Side-chain preferences of a minibinder against ribosomal RNA small subunit methyltransferase E

A tryptophan in a loop is the most distinctive residue of this site on ribosomal RNA small subunit methyltransferase E. Nearby runs a target strand with which a 63-residue minibinder pairs. All structures and outcomes described here are computational predictions, and none has been measured.

Target sequence: MGRINSFYCPPERWNEPFVLDSGETQHLIKVLRTPLGATVRLFDGQGRDGLFRLISADRKGALLELESVTVHERHQTELVVALGWNKAGRRDWLLEKAVELEVAGLWFWQAGRSQGHVPEQPKDSWQPKLVAAAKQCANPWLPELATLSDLKFLVDASKRYPRRFLLWEAPGEKLIDPVLDLGGQGNVLMVLGPEGGLEKAEAETLISAGFMTRSLGSRILRWETAALLGMGLAFWAKQQLPDKLAQQ

Starting binder sequence: MKMTIIVKDGRLTVIREDASGRFVYDSEKALRELYNRFKGNREFALLMRLVRAYLRMLARERQ

The two are predicted to dock like this:
């Protein structure tokens, strides 16, 4: 049993001849010191991965020969988590966990009580963190990243999701039920507010847009803890047998 | 479902895994049936292109 190192090869480069870009080639040669003839893993972040043999390498690229390629079909139920923007630094950790827990999208939206301003576009530094996490856990999928400048854009984006939940930490709210709410068929959008919480008007707007409110429990949870728990519950539910979930 | 192509010693094998089981396609007839079933599927287009190229190679070698 040998550990096979993974390299990211974006979808547009999945054609013969298979050649890694200069950044991944440098990692393969300098950091990992991969010998000629060794088997490596490539993945495209869109559900393809494969085993390839190293034929040659120089500063401009590493030439690979295909040994196997697997295409993974999308799961029938995928989760997108939309988080109210926080300036705090735990975002990198959440990016990593979204990959580990097979989240299909991680969005950030500008809420009234957000600390700081959401960037106009996902930062270039975020994608490499997703790639690194995917290498570590062997996930051939990368989450979709998005930034949404206000609640109106979030509501508009939500319309393509048949199951929409607002995680609301208030006494008496119905607990989220992983089997009934997150299992079965149909993609899920799960919205959380920023660390400072949602304004009442924001919650009312989301409810009017078809979001169902759910609680994660009786304790006040830190933003990162609530996001992780939501991701984990969906991850668990996703692994249940479809026939059993559909019967409930 | 996932579909895997394995290429070894000039031979192409496809393994398809879904809820109904695991299926192995390692003959020209089996690979042709697989190709006809999936040739219009966007998710498996890369794999079907490889299968088609292999089938064409096998047909030329028989002649």
């Amino acid at each position: 049993m040998g550990r096979i190192n993974s390299f990211y090869c974006p979808p547009e480069r999945w054609n013969e001849p298979f050649v890694l870009d200069s950044g991944e080639t440098q990692h393969l040669i300098k950091v990992l010191r991969t010998p000629l003839g060794a088997t490596v893993r490539l993945f495209d972040g869109q559900g393809r991965d494969g085993l390839f043999r190293l034929i040659s390498a120089d500063r401009k690229g590493a030439l690979l020969e295909l040994e196997s390629v697997t295409v993974h079909e999308r799961h029938q139920t995928e989760l997108v988590v939309a988080l109210g923007w926080n300036k705090a630094g735990r975002r990198d950790w959440l990016l990593e966990k979204a990959v580990e827990l097979e989240v299909a999208g991680l969005w950030f939206w500008q809420a009234g009580r957000s600390q700081g301003h959401v960037p106009e576009q996902p930062k270039d530094s975020w994608q490499p963190k997703l790639v690194a996490a995917a290498k570590q856990c062997a996930n051939p999928w990368l989450p979709e990243l998005a930034t949404l400048s206000d609640l109106k854009f979030l509501v508009d984006a939500s319309k393509r999701y048949p199951r929409r939940f607002l995680l609301w930490e208030a006494p008496g709210e119905k607990l989220i039920d992983p089997v009934l709410d997150l299992g079965g068929q149909g993609n899920v959008l799960m919205v959380l507010g920023p660390e400072g919480g949602l304004e009442k008007a924001e919650a009312e707007t989301l409810i009017s847009a078809g979001f169902m409110t759910r609680s994660l429990g009786s304790r006040i949870l830190r933003w990162e803890t609530a996001a992780l728990l939501g991701m984990g519950l969906a991850f668990w539910a996703k692994q249940q047998l479809p026939d059993k979930l559909a019967q409930q | 479902m996932k579909m895997t192509i394995i290429v070894k010693d000039g031979r192409l094998t496809v393994i398809r895994e879904d809820a109904s089981g695991r299926f192995v396609y390692d003959s020209e007839k089996a690979l042709r049936e697989l190709y006809n079933r999936f040739k219009g599927n966007r998710e498996f287009a890369l794999l079907m292109r490889l299968v088609r190229a292999y089938l064409r190679m096998l047909a030329r070698e028989r002649q």

The binder's Met1, Met3, Ile5 and Val7 form backbone hydrogen bonds with the target's Glu73, Val71, Val69 and Glu67, respectively, while its second helix rests against target Val69 and Val71. Substitutions always refer to the binder. Each variant is built on and compared with the template, the best design up to that point.

1. T4Q and I6R alter the first strand, where Thr4 hydrogen-bonds to target Thr70 and Ile6 grazes target Glu67 and Ser68, while L47M replaces a helix leucine lying against target Val69 and Val71. The variant underperforms severely in silico and is set aside. No reliable bound arrangement emerges, so contacts cannot explain the loss.

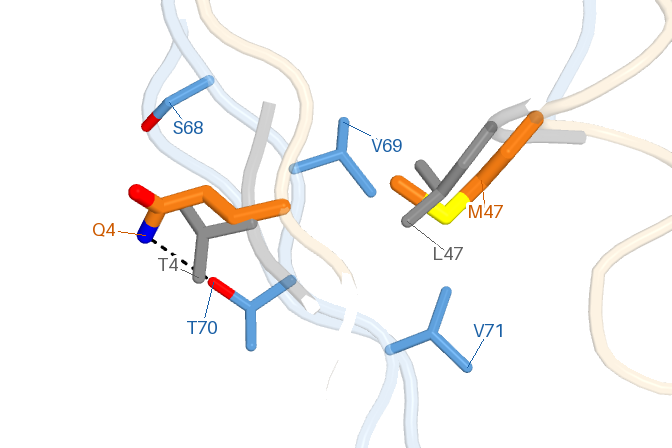
L47M and T4Q beside target Ser68 to Val71, with old side chains in gray, new ones in orange and target residues in blue. Here and below, any dashes link polar atoms that lie close in one sampled model; the text follows the consensus of the predictions, so the two can differ.

2. K2H, M3E and L47Y replace Lys2, which leans on target Thr70 and His72, Met3, whose backbone pairs with target Val71, and Leu47 over the target valines. Together they are predicted to destabilize the complex greatly, and the template stands. Again the binder cannot be placed with confidence, and no single substitution can be blamed.

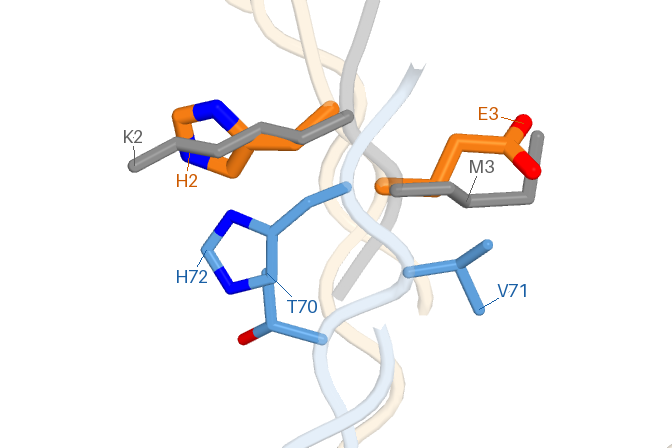
K2H and M3E with target Thr70, Val71 and His72.

3. L47M now appears alone, changing the helix residue that covers target Val69 and Val71. This variant is predicted to bind more weakly, so leucine stays. Met47 retains only the Val71 contact. Its long, flexible chain may be harder to accommodate here, and the missing contact need not itself be the cause.

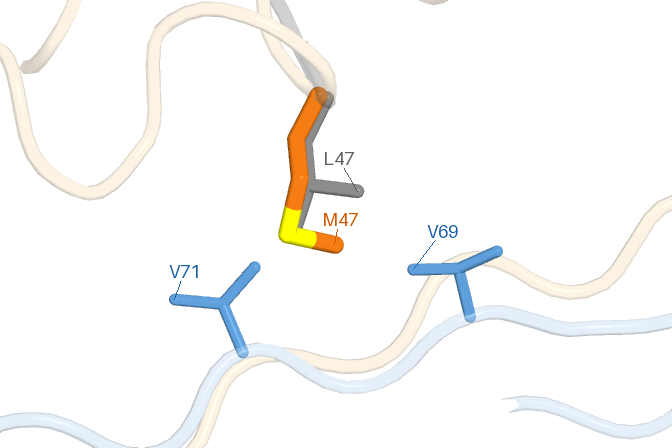
L47M with target Val69 and Val71.

4. L46F changes a second-helix leucine that only brushes target Trp14, Arg48 and Val69. The variant outperforms the template in silico by a wide margin and takes its place. Phe46 packs against all of these and target Phe18, while binder Glu43 gains a hydrogen bond to the backbone of target Arg74. The broad ring probably fills a partly aromatic hollow that leucine leaves underoccupied.

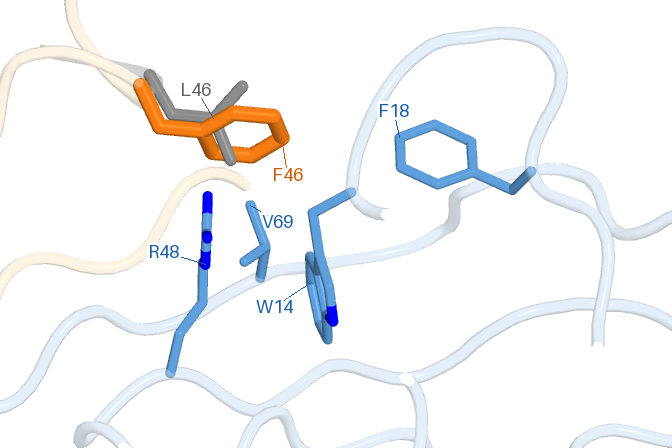
L46F with target Trp14, Phe18, Arg48 and Val69.

5. M3I places a β-branched residue in the first strand, where Met3 meets target Val71 through its backbone. Predicted binding is essentially unchanged, and methionine is retained. The backbone bond persists, although binder Thr4 loses its packing against target Thr70. A main-chain contact is plausibly served by either hydrophobic residue.

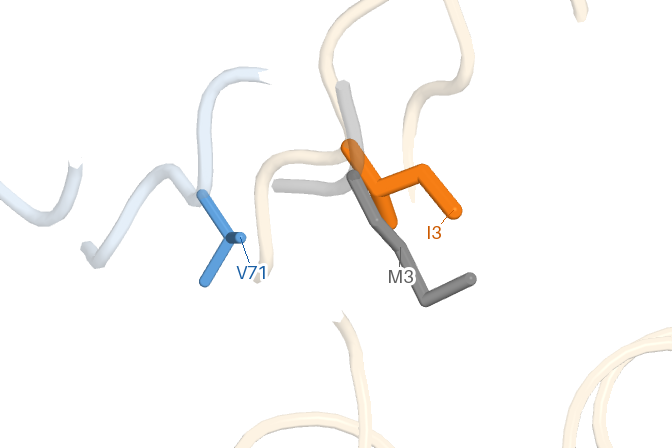
M3I with target Val71.

6. A19L, F44R and F46I change a loop alanine with no lasting target contact, the helix phenylalanine on target Val71, and the ring in the hollow beside target Trp14. Much weaker binding is predicted, and none is kept. Leu19 skims target Asp243, Arg44 forms a salt bridge with target Glu73, and Ile46 keeps target Trp14 and Arg48 but loses Phe18 and Val69. Binder Arg49 gains hydrogen bonds to target Trp14 and Asn15, while binder Glu43 releases target Glu73 and Arg74. The new polar contacts seem not to repay the lost packing, though the individual effects are unresolved.

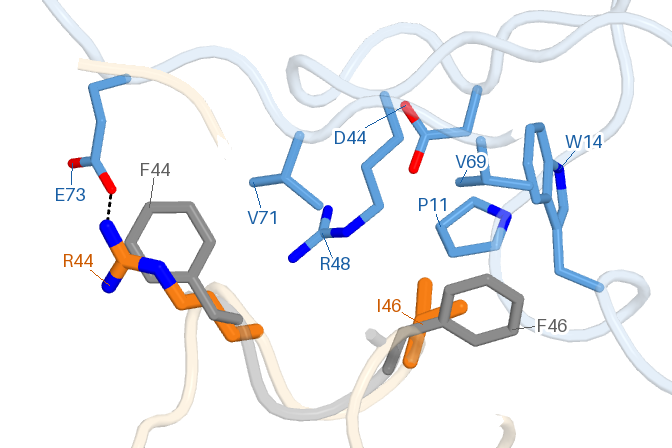
F46I and F44R amid target residues including Trp14, Arg48, Val69, Val71 and Glu73.

7. V7H, A19D and E43K replace the strand valine against target Leu66, the free loop alanine, and a helix glutamate that bonds to target Arg74 while lying close to the like-charged target Glu73. The combination underperforms in silico and is dropped. Lys43 makes a salt bridge with Glu73, Asp19 remains unengaged, and His7 keeps its backbone bond but leaves Leu66. Lost contacts may outweigh the improved charge pairing.

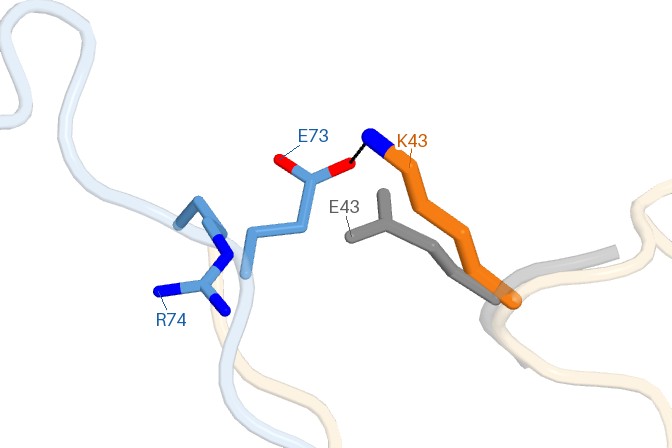
E43K with target Glu73 and Arg74.

8. M1Y, M3L and L47I alter the terminal residue on target Glu73, the strand partner of target Val71, and the leucine over the target valines. They are predicted to destabilize the complex markedly, leaving the template as it was. Tyr1 and Leu3 reproduce the old contacts, and Ile47 loses target Val69, which binder Ile5 picks up. Isoleucine's branching may suit the helix poorly, but these small shifts hardly explain so large a decline.

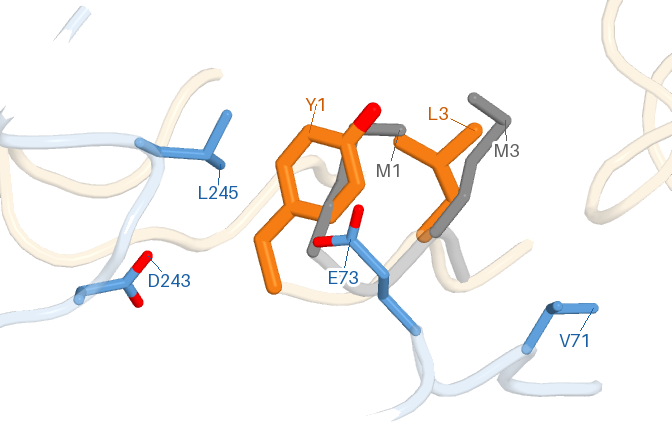
M1Y and M3L with target Val71, Glu73, Asp243 and Leu245.

9. K2S and T4N change the strand residues around target Thr70, and F46W enlarges the ring touching target Trp14, Phe18, Arg48 and Val69. The prediction is for weaker binding, so the template holds. Ser2 makes only glancing contact, whereas Asn4 hydrogen-bonds to target Thr70 and the Val69 backbone. Trp46 adds target Leu66, Val71 and a bond to the Trp14 backbone, and binder Ile5 replaces Leu47 on target Val69. Richer contacts at one position thus guarantee nothing: the indole may crowd its neighbours, or the lysine's packing may be missed.

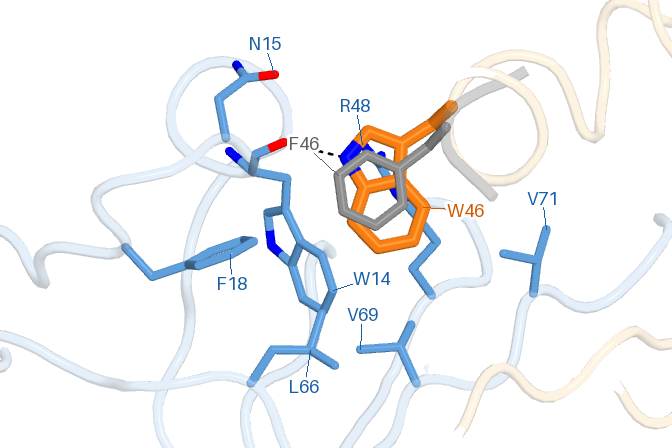
F46W with target Trp14, Asn15, Phe18, Arg48, Leu66, Val69 and Val71.

10. M3F, I5F and V7H put rings at the strand positions paired with target Val71, Val69 and Glu67, with Val7 also touching target Leu66. In silico the variant underperforms heavily and is discarded. Backbone pairing survives, and Phe5 takes over Leu66 from position 7, but binder Phe46 loses target Phe18 and binder Leu47 loses target Val69. Added bulk on the strand may disturb the seating of the helix.

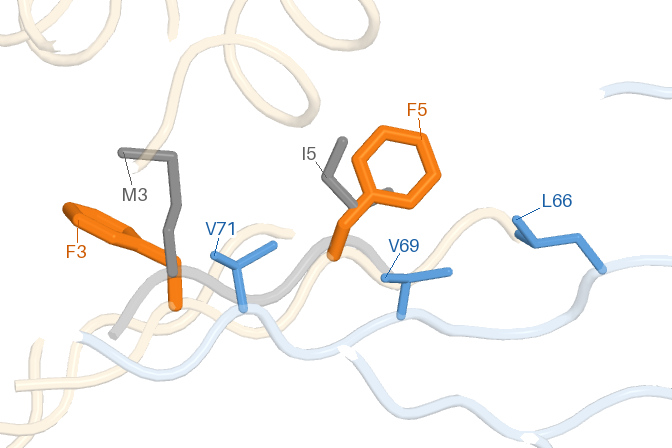
I5F and M3F with target Leu66, Val69 and Val71.

11. M3E, T4G and F46I replace the backbone partner of target Val71, the threonine bonded to target Thr70, and the ring in the hollow. This variant is predicted to bind more weakly and is not carried forward. The binder adopts a different pose, with Glu3 just reaching target Leu180 and neither Gly4 nor Ile46 holding a contact. Glycine's poor strand propensity and the loss of the ring may jointly undermine the original arrangement.

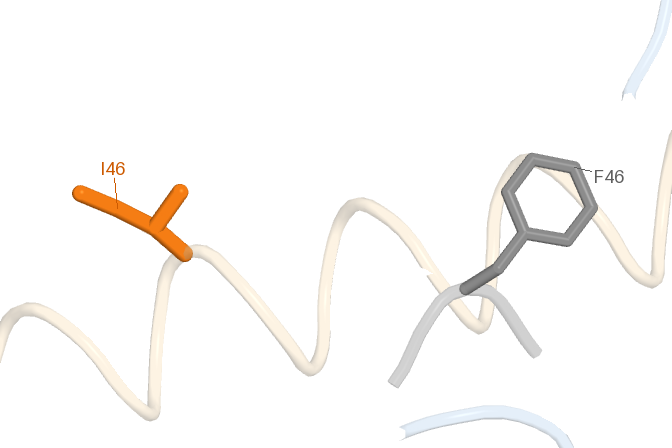
F46I, with the old binder laid onto the new pose and no target residue near enough to draw.

12. I5Y alone changes the strand isoleucine whose backbone pairs with target Val69. The substitution is predicted to destabilize the complex, and isoleucine remains. Tyr5 keeps the pairing and reaches target Leu66, and binder Ile6 settles against target Ser68, but binder Phe46 loses target Phe18. The same loss accompanies Phe5 in variant 10, suggesting that a ring here crowds the space between strand and helix.

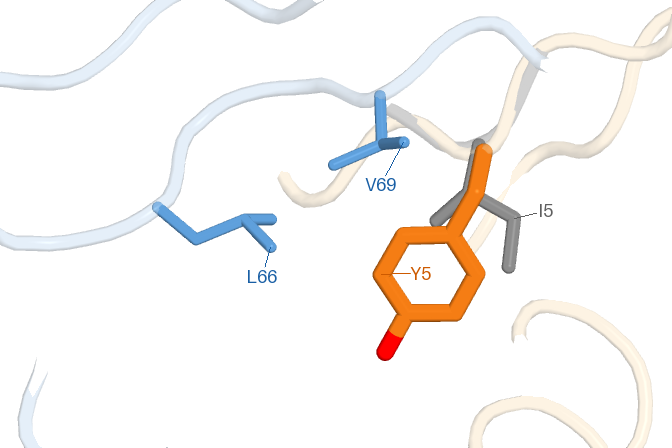
I5Y with target Leu66 and Val69.

13. V7R introduces a positive charge where the strand valine touches target Leu66 and pairs with target Glu67. Tighter binding is predicted, and the variant becomes the template. Arg7 preserves the backbone bond and forms a salt bridge with target Glu16, while binder Phe46 trades target Arg48 for Leu66. The gain probably comes from a side chain long enough to reach the acidic loop residue.

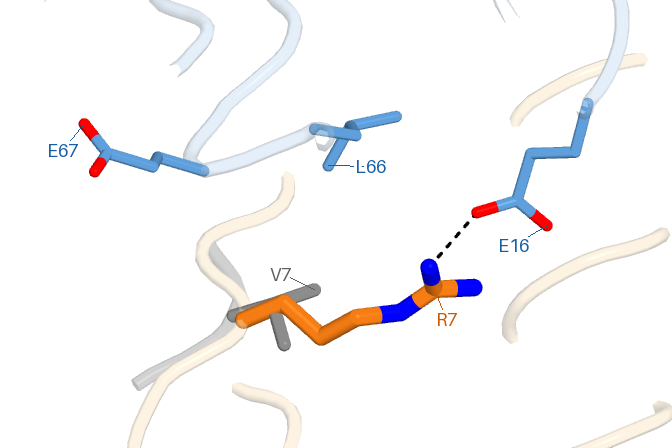
V7R with target Glu16, Leu66 and Glu67.

14. I5V, E43D and F44M change the strand partner of target Val69, the helix glutamate beside target Glu73 and Arg74, and the ring on target Val71. The variant outperforms the template in silico, and all three are carried forward. Val5 and Met44 keep their predecessors' contacts, whereas the shorter Asp43 withdraws from Glu73 and Arg74 and merely grazes Val71. Relief of charge repulsion is a plausible contributor, but no substitution here is tested alone.

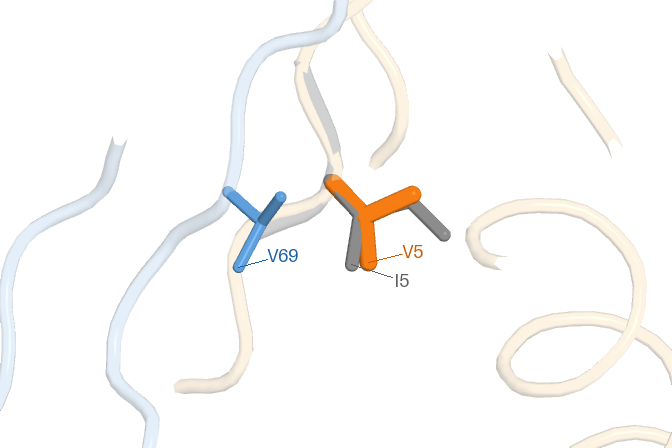
I5V with target Val69.

15. L47A trims the helix leucine on target Val69 and Val71 to a methyl group. The variant performs about as well as the template in silico, and leucine is kept. Ala47 scarcely reaches Val71, and packing lapses between binder Thr4 and target Thr70 and between binder Phe46 and target Phe18. Compensation may come from binder Val5, which now meets Val69, and binder Asp43, which engages target Glu73 and the Arg74 backbone.

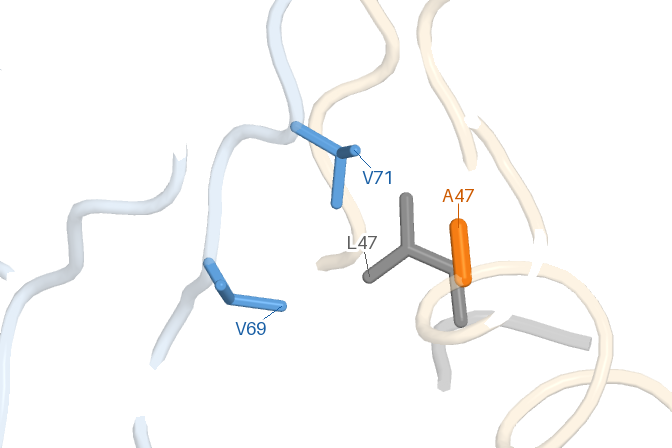
L47A with target Val69 and Val71.

16. A19Y puts a large ring on the binder loop, where alanine has no persistent partner. Predicted stability hardly moves, and the template is unchanged. Tyr19 lies against target Lys244, a contact that is probably too peripheral to matter.

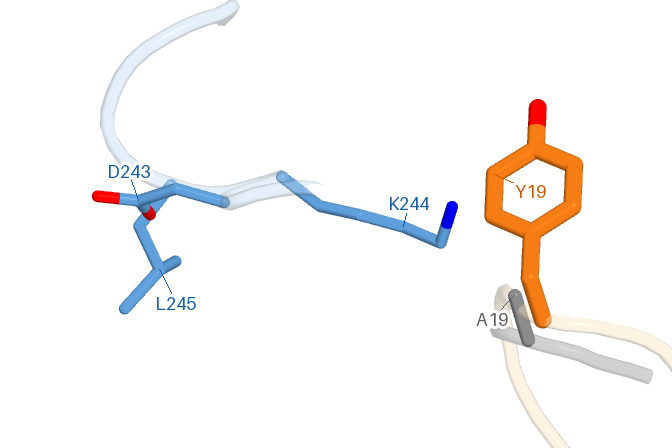
A19Y with target Asp243, Lys244 and Leu245.

The best design overall is variant 14, which carries I5V, V7R, E43D, F44M and L46F. It far outperforms the starting binder in silico, and its interface is predicted with confidence.

Final binder sequence: MKMTVIRKDGRLTVIREDASGRFVYDSEKALRELYNRFKGNRDMAFLMRLVRAYLRMLARERQ

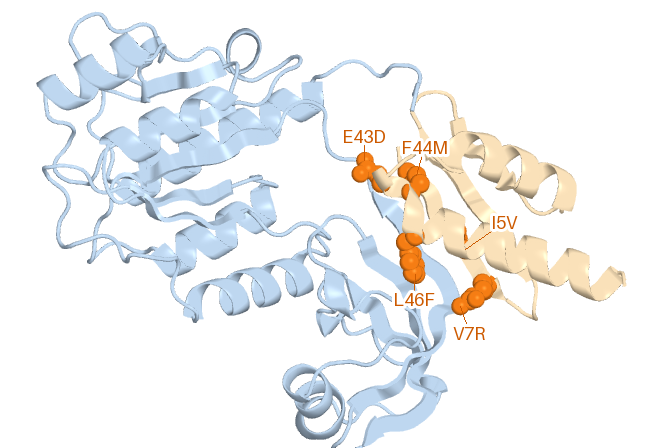
The whole final complex, with the target in pale blue, the binder in pale orange and side chains that differ from the start as orange spheres.

The predictions favor a binder whose positions 1, 3, 5 and 7 pair through the backbone with the target from Glu73 to Glu67, with binder Lys2 and Thr4 lying over target Thr70. The clearest preference is for phenylalanine at binder position 46, among target Trp14, Phe18, Leu66 and Val69, followed by arginine at position 7 opposite target Glu16. Position 5 suits a compact aliphatic residue, and position 3 accepts methionine or isoleucine. Binder Asp43 and Met44 are supported only as a set with Val5, and position 47 takes leucine or, in that setting, alanine.

The predictions argue against tyrosine at binder position 5 and methionine at 47. Less directly, since other substitutions accompany them, they disfavor isoleucine or tryptophan at 46 and multiple rings along the pairing strand. Extra contacts from the loop at position 19 bring no computed benefit.